Interviewer: The target is a general stress protein from Burkholderiales: MNKTVTDSTEARSTLWDLIKDIRFAMFTTRHDNGHLHSRPMTTQNSKLDEDQNLWFFMSRKGDPVADFEAEPNVNVSYADTGADSYVSVSGTAAVVDDLAKKQQLWSKMAEAWFPGGVTDPDLALVRVKITHANYWDVKESKVVQLFKMAKAAITGQPPTDLGEHGEIRMN

The starting antibody Fv, numbered sequentially along each chain, is: VH: QVQLQESGPGLVKPSQTLSLTCTVSAYSISGGDDWNWIRQHPGKGLEWIGYIDFFGPTLYNPSLKSRVTISRDTSKNQFSLKLSSVTAADTAVYYCARTGFRGPFDSWGQGTTLTVSS VL: DIQMTQSPSSLSASVGDRVTITCRASQNVNDYVAWYQQKPGKVPKPLIYSTSKLQSGVPSRFSGSGSGTDFTLTISSLQPEDVATYFCHQSDKTGDTFGAGTKLELK

Predicted starting complex, target first:
Amino acid sequence: MNKTVTDSTEARSTLWDLIKDIRFAMFTTRHDNGHLHSRPMTTQNSKLDEDQNLWFFMSRKGDPVADFEAEPNVNVSYADTGADSYVSVSGTAAVVDDLAKKQQLWSKMAEAWFPGGVTDPDLALVRVKITHANYWDVKESKVVQLFKMAKAAITGQPPTDLGEHGEIRMN
Amino acid sequence: QVQLQESGPGLVKPSQTLSLTCTVSAYSISGGDDWNWIRQHPGKGLEWIGYIDFFGPTLYNPSLKSRVTISRDTSKNQFSLKLSSVTAADTAVYYCARTGFRGPFDSWGQGTTLTVSS
Amino acid sequence: DIQMTQSPSSLSASVGDRVTITCRASQNVNDYVAWYQQKPGKVPKPLIYSTSKLQSGVPSRFSGSGSGTDFTLTISSLQPEDVATYFCHQSDKTGDTFGAGTKLELK
């Protein structure tokens, strides 16, 4: 079942509720060899504001920064296998030079990885401006999920109705 | 059913270094989560000392940072606390504890009492 | 460092009473507040995390609310086994800080 959410307040609330407790998202960039590269990243937001940005702290010297400075289109994917909830976020990534924002987002987790603090020269504040998000929220029991998979196997078609599926438009 | 168990001396003289070890069973300390030291002063509240992340990074309470070292031995599934230059103010029950992502301290050792006395 | 000012320091209540314990942070800690119960001679036990999420195995009479700087633990109907000391805890900012505790006793 496909559902498009176009109310920006509802879309932000839905997206945030789906991702806020997921420690690692797979952050995907296009490398200069033409391949897509992914690595785990932790979302630094405490909420998702009207500006519709996801925030990350990264090493300034790492491949993700080099990749998105050359090709800013990125994907950030979240999976909660316990809840059978999955989110794909598309957007554009940039390094932001904003000390006040670094201080606002700063946490003990960031401090463990960047002991030099918000002025650590290796610290990059990365903004992903969300342009598109899809989610798959499987609300039904394990019995329903097994039935949908068995139905696809019988018909020879992939399962397309694994629960509630929606697109969240951010622009 | 993760289990944590503190071990170390019960009595330490002033100016010496306290050394405690937490042995973790039924869960690998390099497999996830944050591995904490917390202390409770007699008849008082709780004070977080610091942790070691499952990747290896450490973070310490700013008030104790100059005297604290937390380390781990992944081959023994242990992590350890060293607290230097102890005084009577360091007398407390010392706990090791596990924290998950944005979660509480959900697993605690039984605690070990340290007394600093001349 | 963030101070967590917990009140009251002690309270007495009867079985069946609604009990409220509060905690105020000296600055915004978002929703990263937890509540712990500690019985004499026992280790602390988590009750609530992320302000309002009930830890697994904790009775539904316990609830948490608040945001930013002001947080509340509520016991909707006090039971005899709820006699304990309760602590709030912020984990948003470096230095993880606990409230001084609230000793809850039966009348």
């Amino acid at each position: 079942m496909n559902k498009t959410v176009t109310d920006s307040t509802e879309a932000r609330s839905t997206l945030w509720d789906l991702i806020k407790d997921i420690r690692f998202a797979m952050f995907t960039t296009r490398h200069d060899n033409g391949h897509l590269h992914s690595r785990p990243m932790t979302t630094q937001n405490s909420k998702l504001d009207e500006d519709q940005n996801l925030w990350f702290f990264m090493s300034r010297k790492g491949d993700p920064v080099a990749d998105f400075e050359a090709e800013p289109n990125v994907n950030v994917s979240y999976a909660d296998t316990g809840a059978d909830s999955y989110v794909s976020v598309s957007g554009t990534a940039a390094v932001v030079d904003d000390l006040a924002k670094k201080q606002q987002l700063w946490s003990k987790m960031a401090e463990a990885w960047f002991p030099g603090g918000v002025t650590d020269p290796d610290l990059a504040l990365v903004r992903v401006k969300i342009t598109h998000a899809n989610y798959w929220d499987v609300k039904e029991s394990k019995v329903v999920q097994l039935f949908k998979m068995a139905k696809a196997a019988i018909t020879g078609q992939p399962p397309t109705d694994l629960g509630e599926h929606g697109e969240i438009r951010m622009n | 059913q993760v289990q944590l168990q503190e071990s170390g001396p019960g009595l330490v003289k002033p100016s010496q270094t306290l050394s405690l070890t937490c042995t973790v069973s039924a869960y690998s300390i390099s497999g996830g989560d944050d591995w904490n030291w917390i202390r409770q002063h007699p008849g008082k509240g709780l004070e977080w000392i610091g942790y070691i992340d499952f990747f290896g990074p450490t973070l310490y309470n700013p008030s104790l940072k100059s005297r604290v070292t937390i380390s781990r031995d992944t081959s023994k599934n242990q992590f350890s606390l060293k607290l230097s230059s102890v005084t009577a103010a360091d007398t407390a029950v010392y706990y090791c504890a596990r924290t998950g992502f944005r979660g509480p301290f959900d697993s605690w050792g039984q605690g070990t009492t340290l007394t600093v006395s001349s | 460092d963030i101070q967590m000012t917990q009140s009251p320091s002690s309270l007495s209540a009867s079985v069946g009473d609604r009990v409220t314990i509060t905690c105020r942070a000296s600055q915004n800690v978002n929703d990263y507040v937890a509540w712990y119960q500690q019985k004499p001679g026992k280790v602390p036990k988590p009750l609530i995390y992320s302000t309002s999420k009930l830890q697994s195995g904790v009775p539904s009479r316990f609830s948490g609310s608040g945001s930013g700087t002001d947080f509340t633990l509520t016991i909707s109907s006090l039971q005899p086994e709820d006699v304990a000391t309760y602590f709030c805890h912020q984990s948003d900012k470096t230095g993880d800080t606990f409230g001084a505790g609230t000793k809850l006793e039966l009348k």

Designer: All the structures and binding outcomes we discuss are computed predictions, not measurements.

Interviewer: VH F101 rests against target D21, I22, R23, T42 and M109. Does VH F101Q cost us anything in binding?

Designer: Yes, much of the predicted binding is lost, so the starting design remains the template. The variant has no reliable pose to inspect, but a flexible, polar glutamine probably cannot replace the ring's broad nonpolar surface.

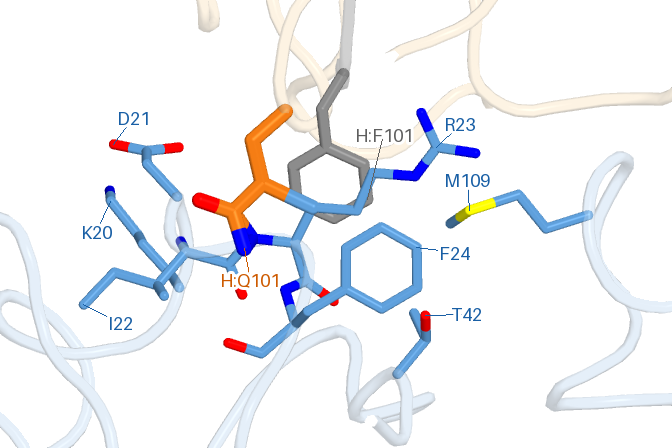
VH F101Q near target K20 through F24, T42 and M109, with the old side chain gray, the new one orange and target residues blue. The close-ups each come from a single predicted structure, whose polar contacts are dashed; the text counts only contacts that most of the models share.

Interviewer: VH Y51 lies against target K108 and A112. What is your best estimate: does VH Y51K strengthen, weaken or preserve binding?

Designer: It weakens binding, by this estimate, and we keep tyrosine. The new lysine puts a positive charge near target K108, so repulsion likely replaces useful packing.

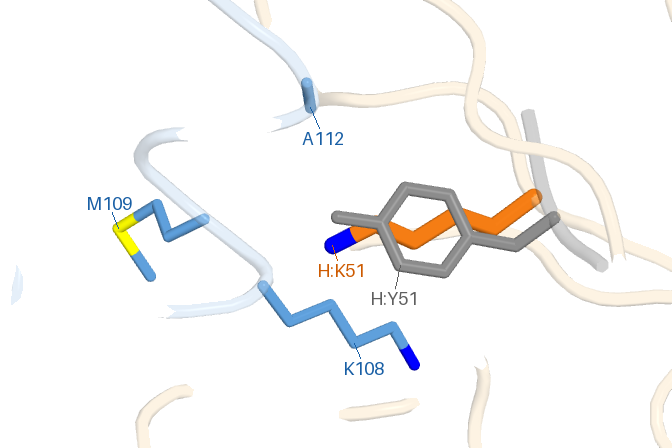
VH Y51K beside target K108, M109 and A112.

Interviewer: VH L59 touches target K108, E111 and A112. Does the antibody bind better with VH L59A?

Designer: Yes, better in the prediction, and this becomes the template. Alanine still touches target K108 and A112. Elsewhere, VH W48 now meets target K108, VH D53 hydrogen-bonds to target W113, and VH K65 forms a salt bridge with target E111. The smaller side chain may let its neighbours settle closer.

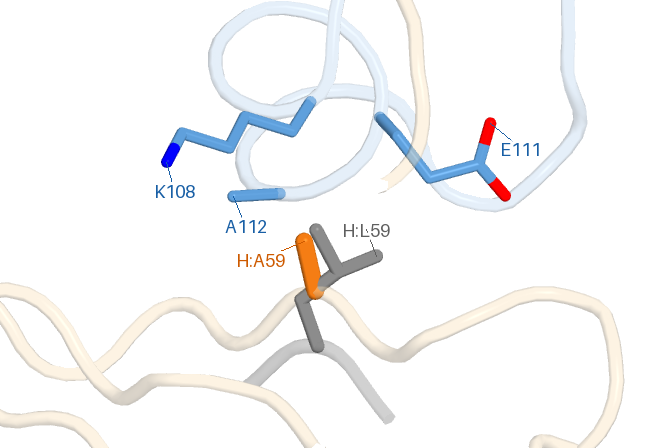
VH L59A with target K108, E111 and A112.

Interviewer: VH R102 hydrogen-bonds to the backbone of target K20, T43 and N45. I'm worried VH R102L might wreck binding. Should I be?

Designer: Yes, binding is predicted to worsen, so arginine stays. Leucine only grazes target K20 and D21, while VH D53 and F54 lose their contacts with target R23. Leucine's side chain cannot donate hydrogen bonds, which probably removes an anchor for the loop.

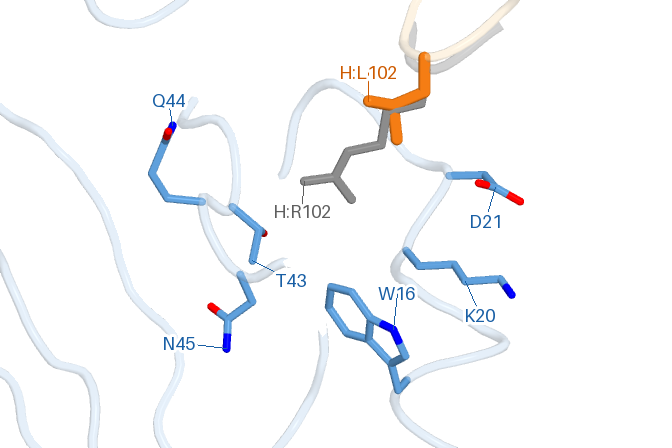
VH R102L among target W16, K20, D21 and T43 through N45.

Interviewer: VL N30 hydrogen-bonds to target S46, VL T51 has no stable contact, and VL D92 brushes target S46 and S107. Would VL N30Y+T51A+D92H be a step backward?

Designer: No, a predicted step forward, and all three enter the template. VL Y30 lies against target S46 and K47, VL H92 hydrogen-bonds to that serine, and VL A51 has no lasting partner. VH R102 also gains packing against target K20. The added aromatic surface may help, but no single substitution can take the credit.

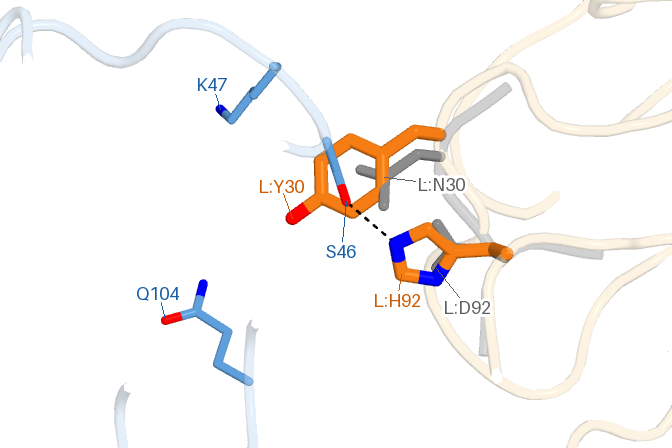
VL N30Y+D92H with target S46, K47 and Q104.

Interviewer: VL Y32 only skims target W16, N45 and S46. Does VL Y32N cost us anything?

Designer: Yes, modelled binding falls sharply, and the template stands. Asparagine makes no stable contact, and VL H92 loses its hydrogen bond to target S46. The ring may support neighbouring loops, since its own light contacts hardly explain so large a loss.

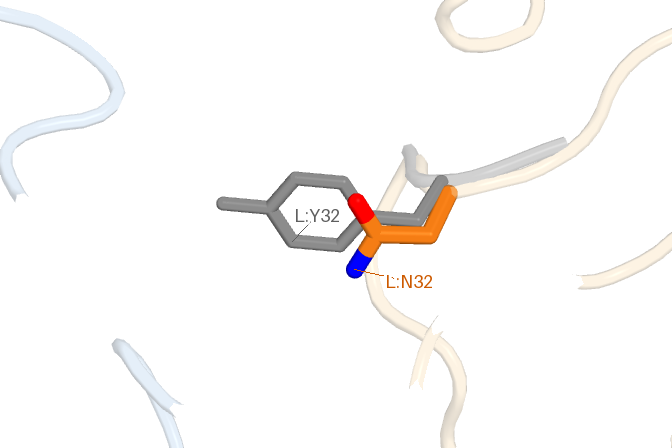
VL Y32N, with the old binder laid onto the new pose and no target residue near enough to draw.

Interviewer: VH F54 sits against target R23 and F24. Would you estimate that VH F54P strengthens, weakens or preserves binding?

Designer: It strengthens binding, by this estimate, and proline joins the template. It keeps both contacts, and the pose shifts. The VH G32 backbone now hydrogen-bonds to target R23, and VH Y51 to the backbone of target M109 and A112. The VH K65 salt bridge goes, as does the packing of VH A59 against target K108 and VH R102 against target K20. Proline may hold the loop in a shape that fits better overall.

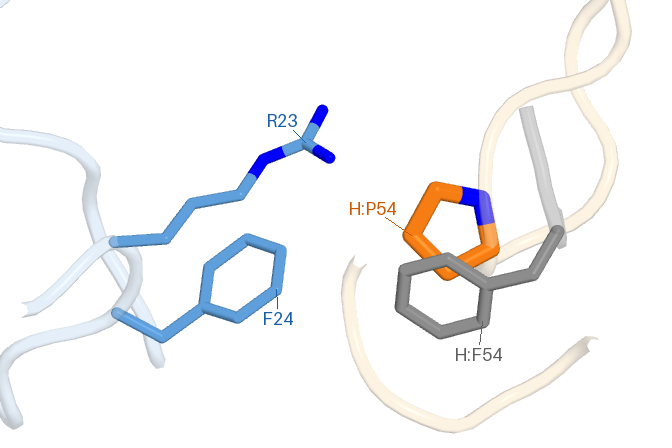
VH F54P beside target R23 and F24.

Interviewer: In this template, VH T58 brushes target A112. VL S91 and H92 both make backbone-to-backbone hydrogen bonds with target K108, and the histidine also touches target W106 and bonds to its backbone. Is binding better with VH T58E plus VL S91P+H92M?

Designer: No, it is predicted to be far worse, and we keep none of them. No dependable pose emerges. Proline lacks a backbone NH, and methionine lacks histidine's polar ring, so either could disturb that bonding, though the glutamate may also contribute.

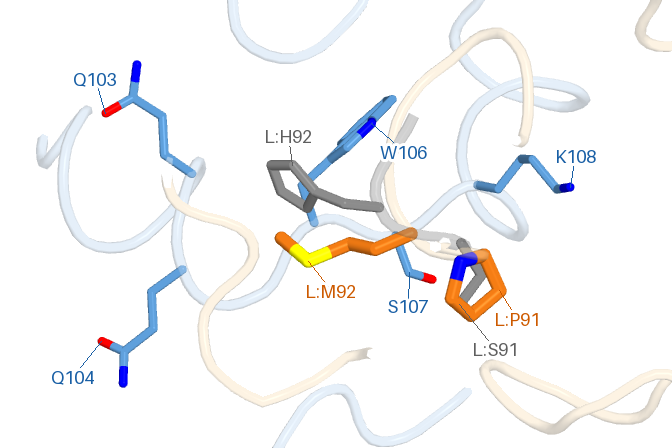
VL S91P+H92M laid onto the earlier design's pose, with target Q103, Q104 and W106 through K108.

Interviewer: VH F105 grazes target K108, whose backbone bonds to VL S91. VL Y32 now hydrogen-bonds to the backbone of target Q104, L105 and W106, and rests on W106 and S107. Should I worry about VH F105K plus VL Y32H+S91Y?

Designer: Yes, binding is predicted to worsen greatly, so the template is unchanged. VH K105 finds no stable partner, VL H32 retains only packing with target S107, and VL Y91 leans on target K108. VH Y51 loses its bond to target A112, and VH A59 its contact with target E111. Lost hydrogen bonds are a plausible cause, but the substitutions' effects cannot be separated.

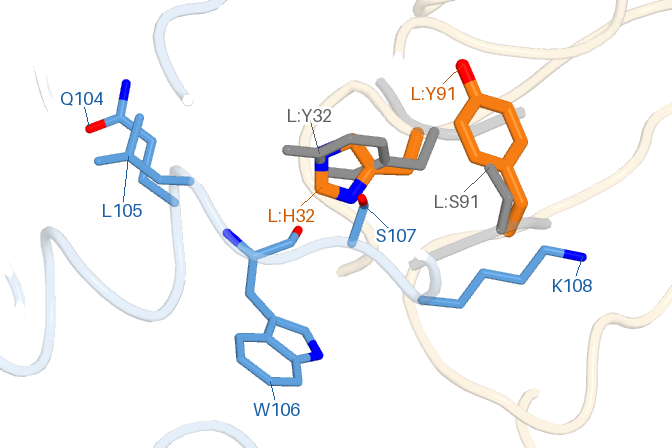
VL Y32H+S91Y along target Q104 through K108.

Interviewer: VL G95 has no lasting contact with the target. Would VL G95Q be a step backward?

Designer: Yes, computed binding worsens, and glycine stays. Glutamine finds no partner either. VH A59, K65 and R102 gain contacts with target K108, E111 and W16, respectively, but VH Y51 loses its bonds to target M109 and A112 and its packing on the latter. Glycine may permit a loop shape that helps position that tyrosine.

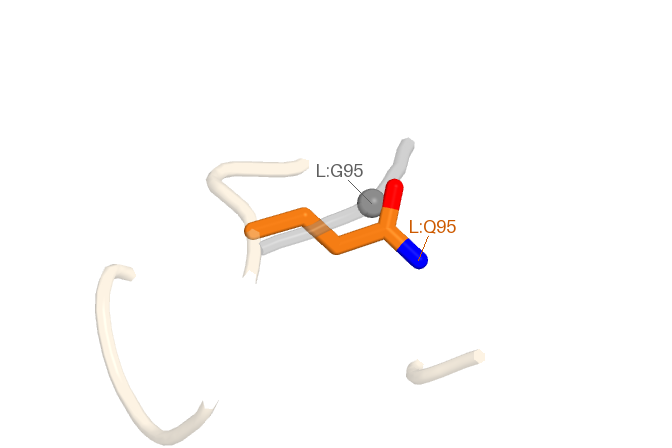
VL G95Q, with the old binder laid onto the new pose and no target residue within drawing range.

Interviewer: VL Y30 now rests against target Q103 and Q104. Does VL Y30S cost us any binding?

Designer: Yes, predicted binding drops, so we retain tyrosine. Serine makes no steady contact, and VH Y51 suffers the same losses as in the previous trial. The VH K65 salt bridge returns, but VL K53 approaches the like-charged target K20. The large ring probably helps steady this edge of the interface.

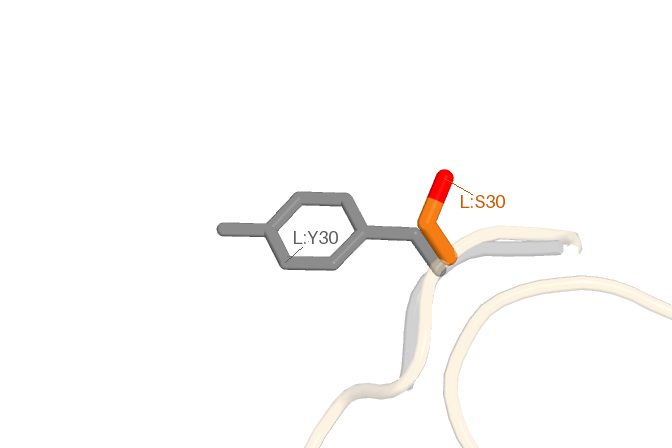
VL Y30S, with the old binder superimposed on the new pose and no target residue close enough to show.

Interviewer: VH D34 forms a salt bridge with target R23. Does the antibody bind better with VH D34G?

Designer: No, far worse in the prediction, and aspartate stays. Glycine has no stable contact, and VH Y51 loses its bonds to the backbone of target K108, M109 and A112. Removing the charge pair likely matters, and glycine may also loosen the loop.

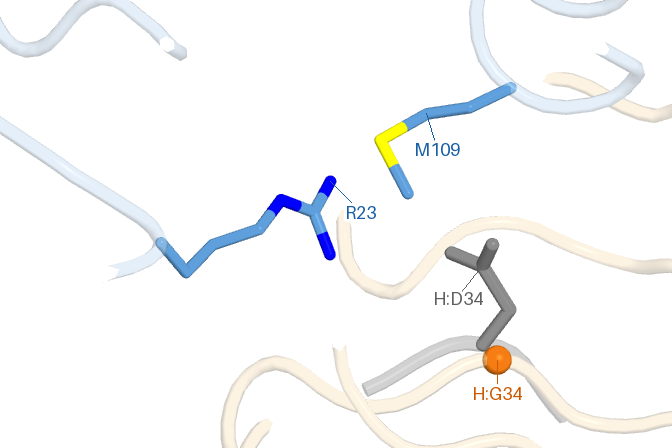
VH D34G with target R23 and M109.

Interviewer: VH D33 makes only glancing contact with target R23. I'm worried VH D33T might wreck binding. Should I be?

Designer: Yes, binding is expected to be much worse, so we keep the template. Threonine grazes the same arginine, and the contacts don't explain the loss. Negative charge near it, or the loop's shape, could matter.

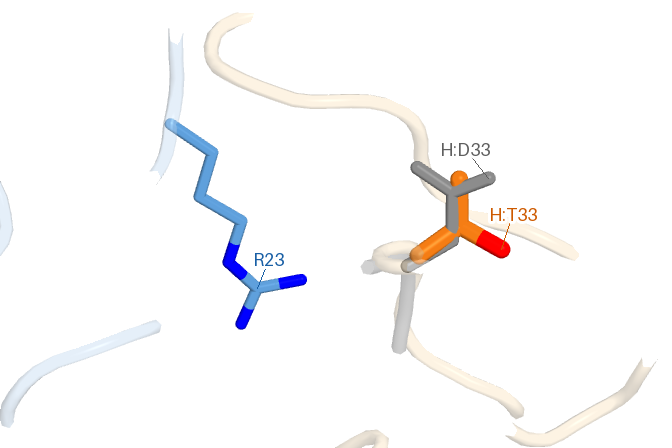
VH D33T beside target R23.

Interviewer: The backbones of VH G32 and VL S91 bond to target R23 and K108, respectively, while VL Y30 touches target Q103 and Q104. Would VH G32I plus VL Y30D+S91N be a step backward?

Designer: Yes, modelled binding worsens, and none is kept. VH I32 retains the backbone bond and adds packing on target F24, VL D30 hydrogen-bonds to target S46, and VL N91 has no steady contact. The pose shifts, restoring contacts from VH A59 and K65 but placing VL K53 near target K20. VH Y51 loses its bonds to the target backbone. Those losses may outweigh the gains, though no substitution can be singled out.

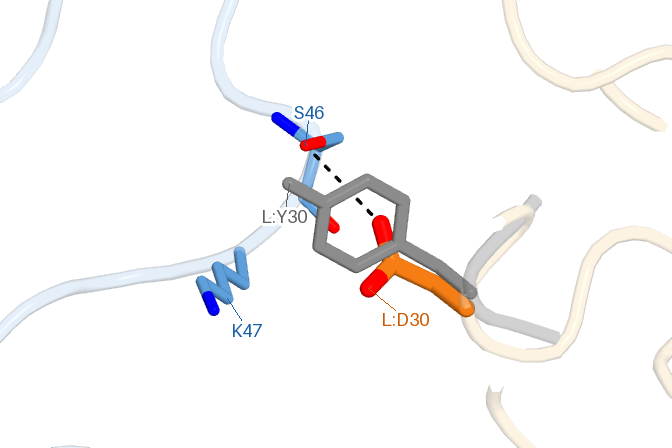
VL Y30D near target S46 and K47, with the old binder laid onto the new pose.

Interviewer: Which design comes out best overall?

Designer: The template carrying VH F54P+L59A and VL N30Y+T51A+D92H. It is predicted to bind far better than the start, with a confidently modelled interface: VH: QVQLQESGPGLVKPSQTLSLTCTVSAYSISGGDDWNWIRQHPGKGLEWIGYIDPFGPTAYNPSLKSRVTISRDTSKNQFSLKLSSVTAADTAVYYCARTGFRGPFDSWGQGTTLTVSS VL: DIQMTQSPSSLSASVGDRVTITCRASQNVYDYVAWYQQKPGKVPKPLIYSASKLQSGVPSRFSGSGSGTDFTLTISSLQPEDVATYFCHQSHKTGDTFGAGTKLELK

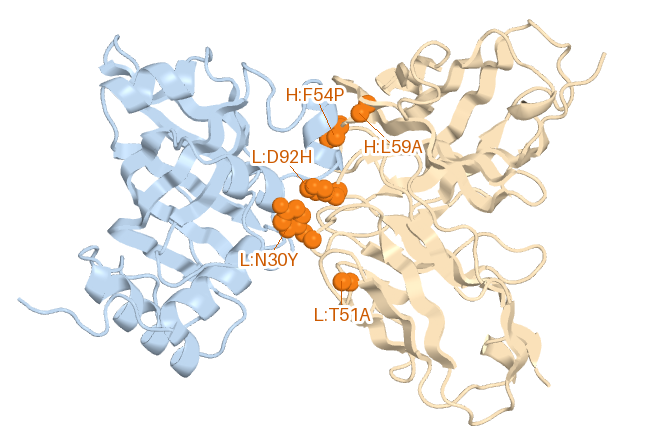
The whole final complex, with the target pale blue, the binder pale orange and side chains that differ from the start as orange spheres.

Interviewer: What does this target want from a binder?

Designer: Around target R23, the predictions favor aspartates: VH D34 and D53 form salt bridges, and D33 is preferred to threonine. They also favor an aromatic ring at VH 101 for broad packing, and arginine at VH 102 to bond with the target backbone.

Along target Q103 through W113, they favor rings that pack or hydrogen-bond, notably tyrosines at VH 51, VL 30 and VL 32. VL S91 and H92 bond to the backbone there too, though they change only alongside other substitutions. Compact residues suit some positions: proline at VH 54, alanine at VH 59 and glycine at VL 95.

The predictions argue against placing a positive charge beside target K108, removing acids near target R23, or trading VH F101 or those VL tyrosines for smaller polar residues. Extra peripheral contacts, such as the VH K65 salt bridge, do not appear to rescue designs in which VH Y51 loses hydrogen bonds to the target backbone.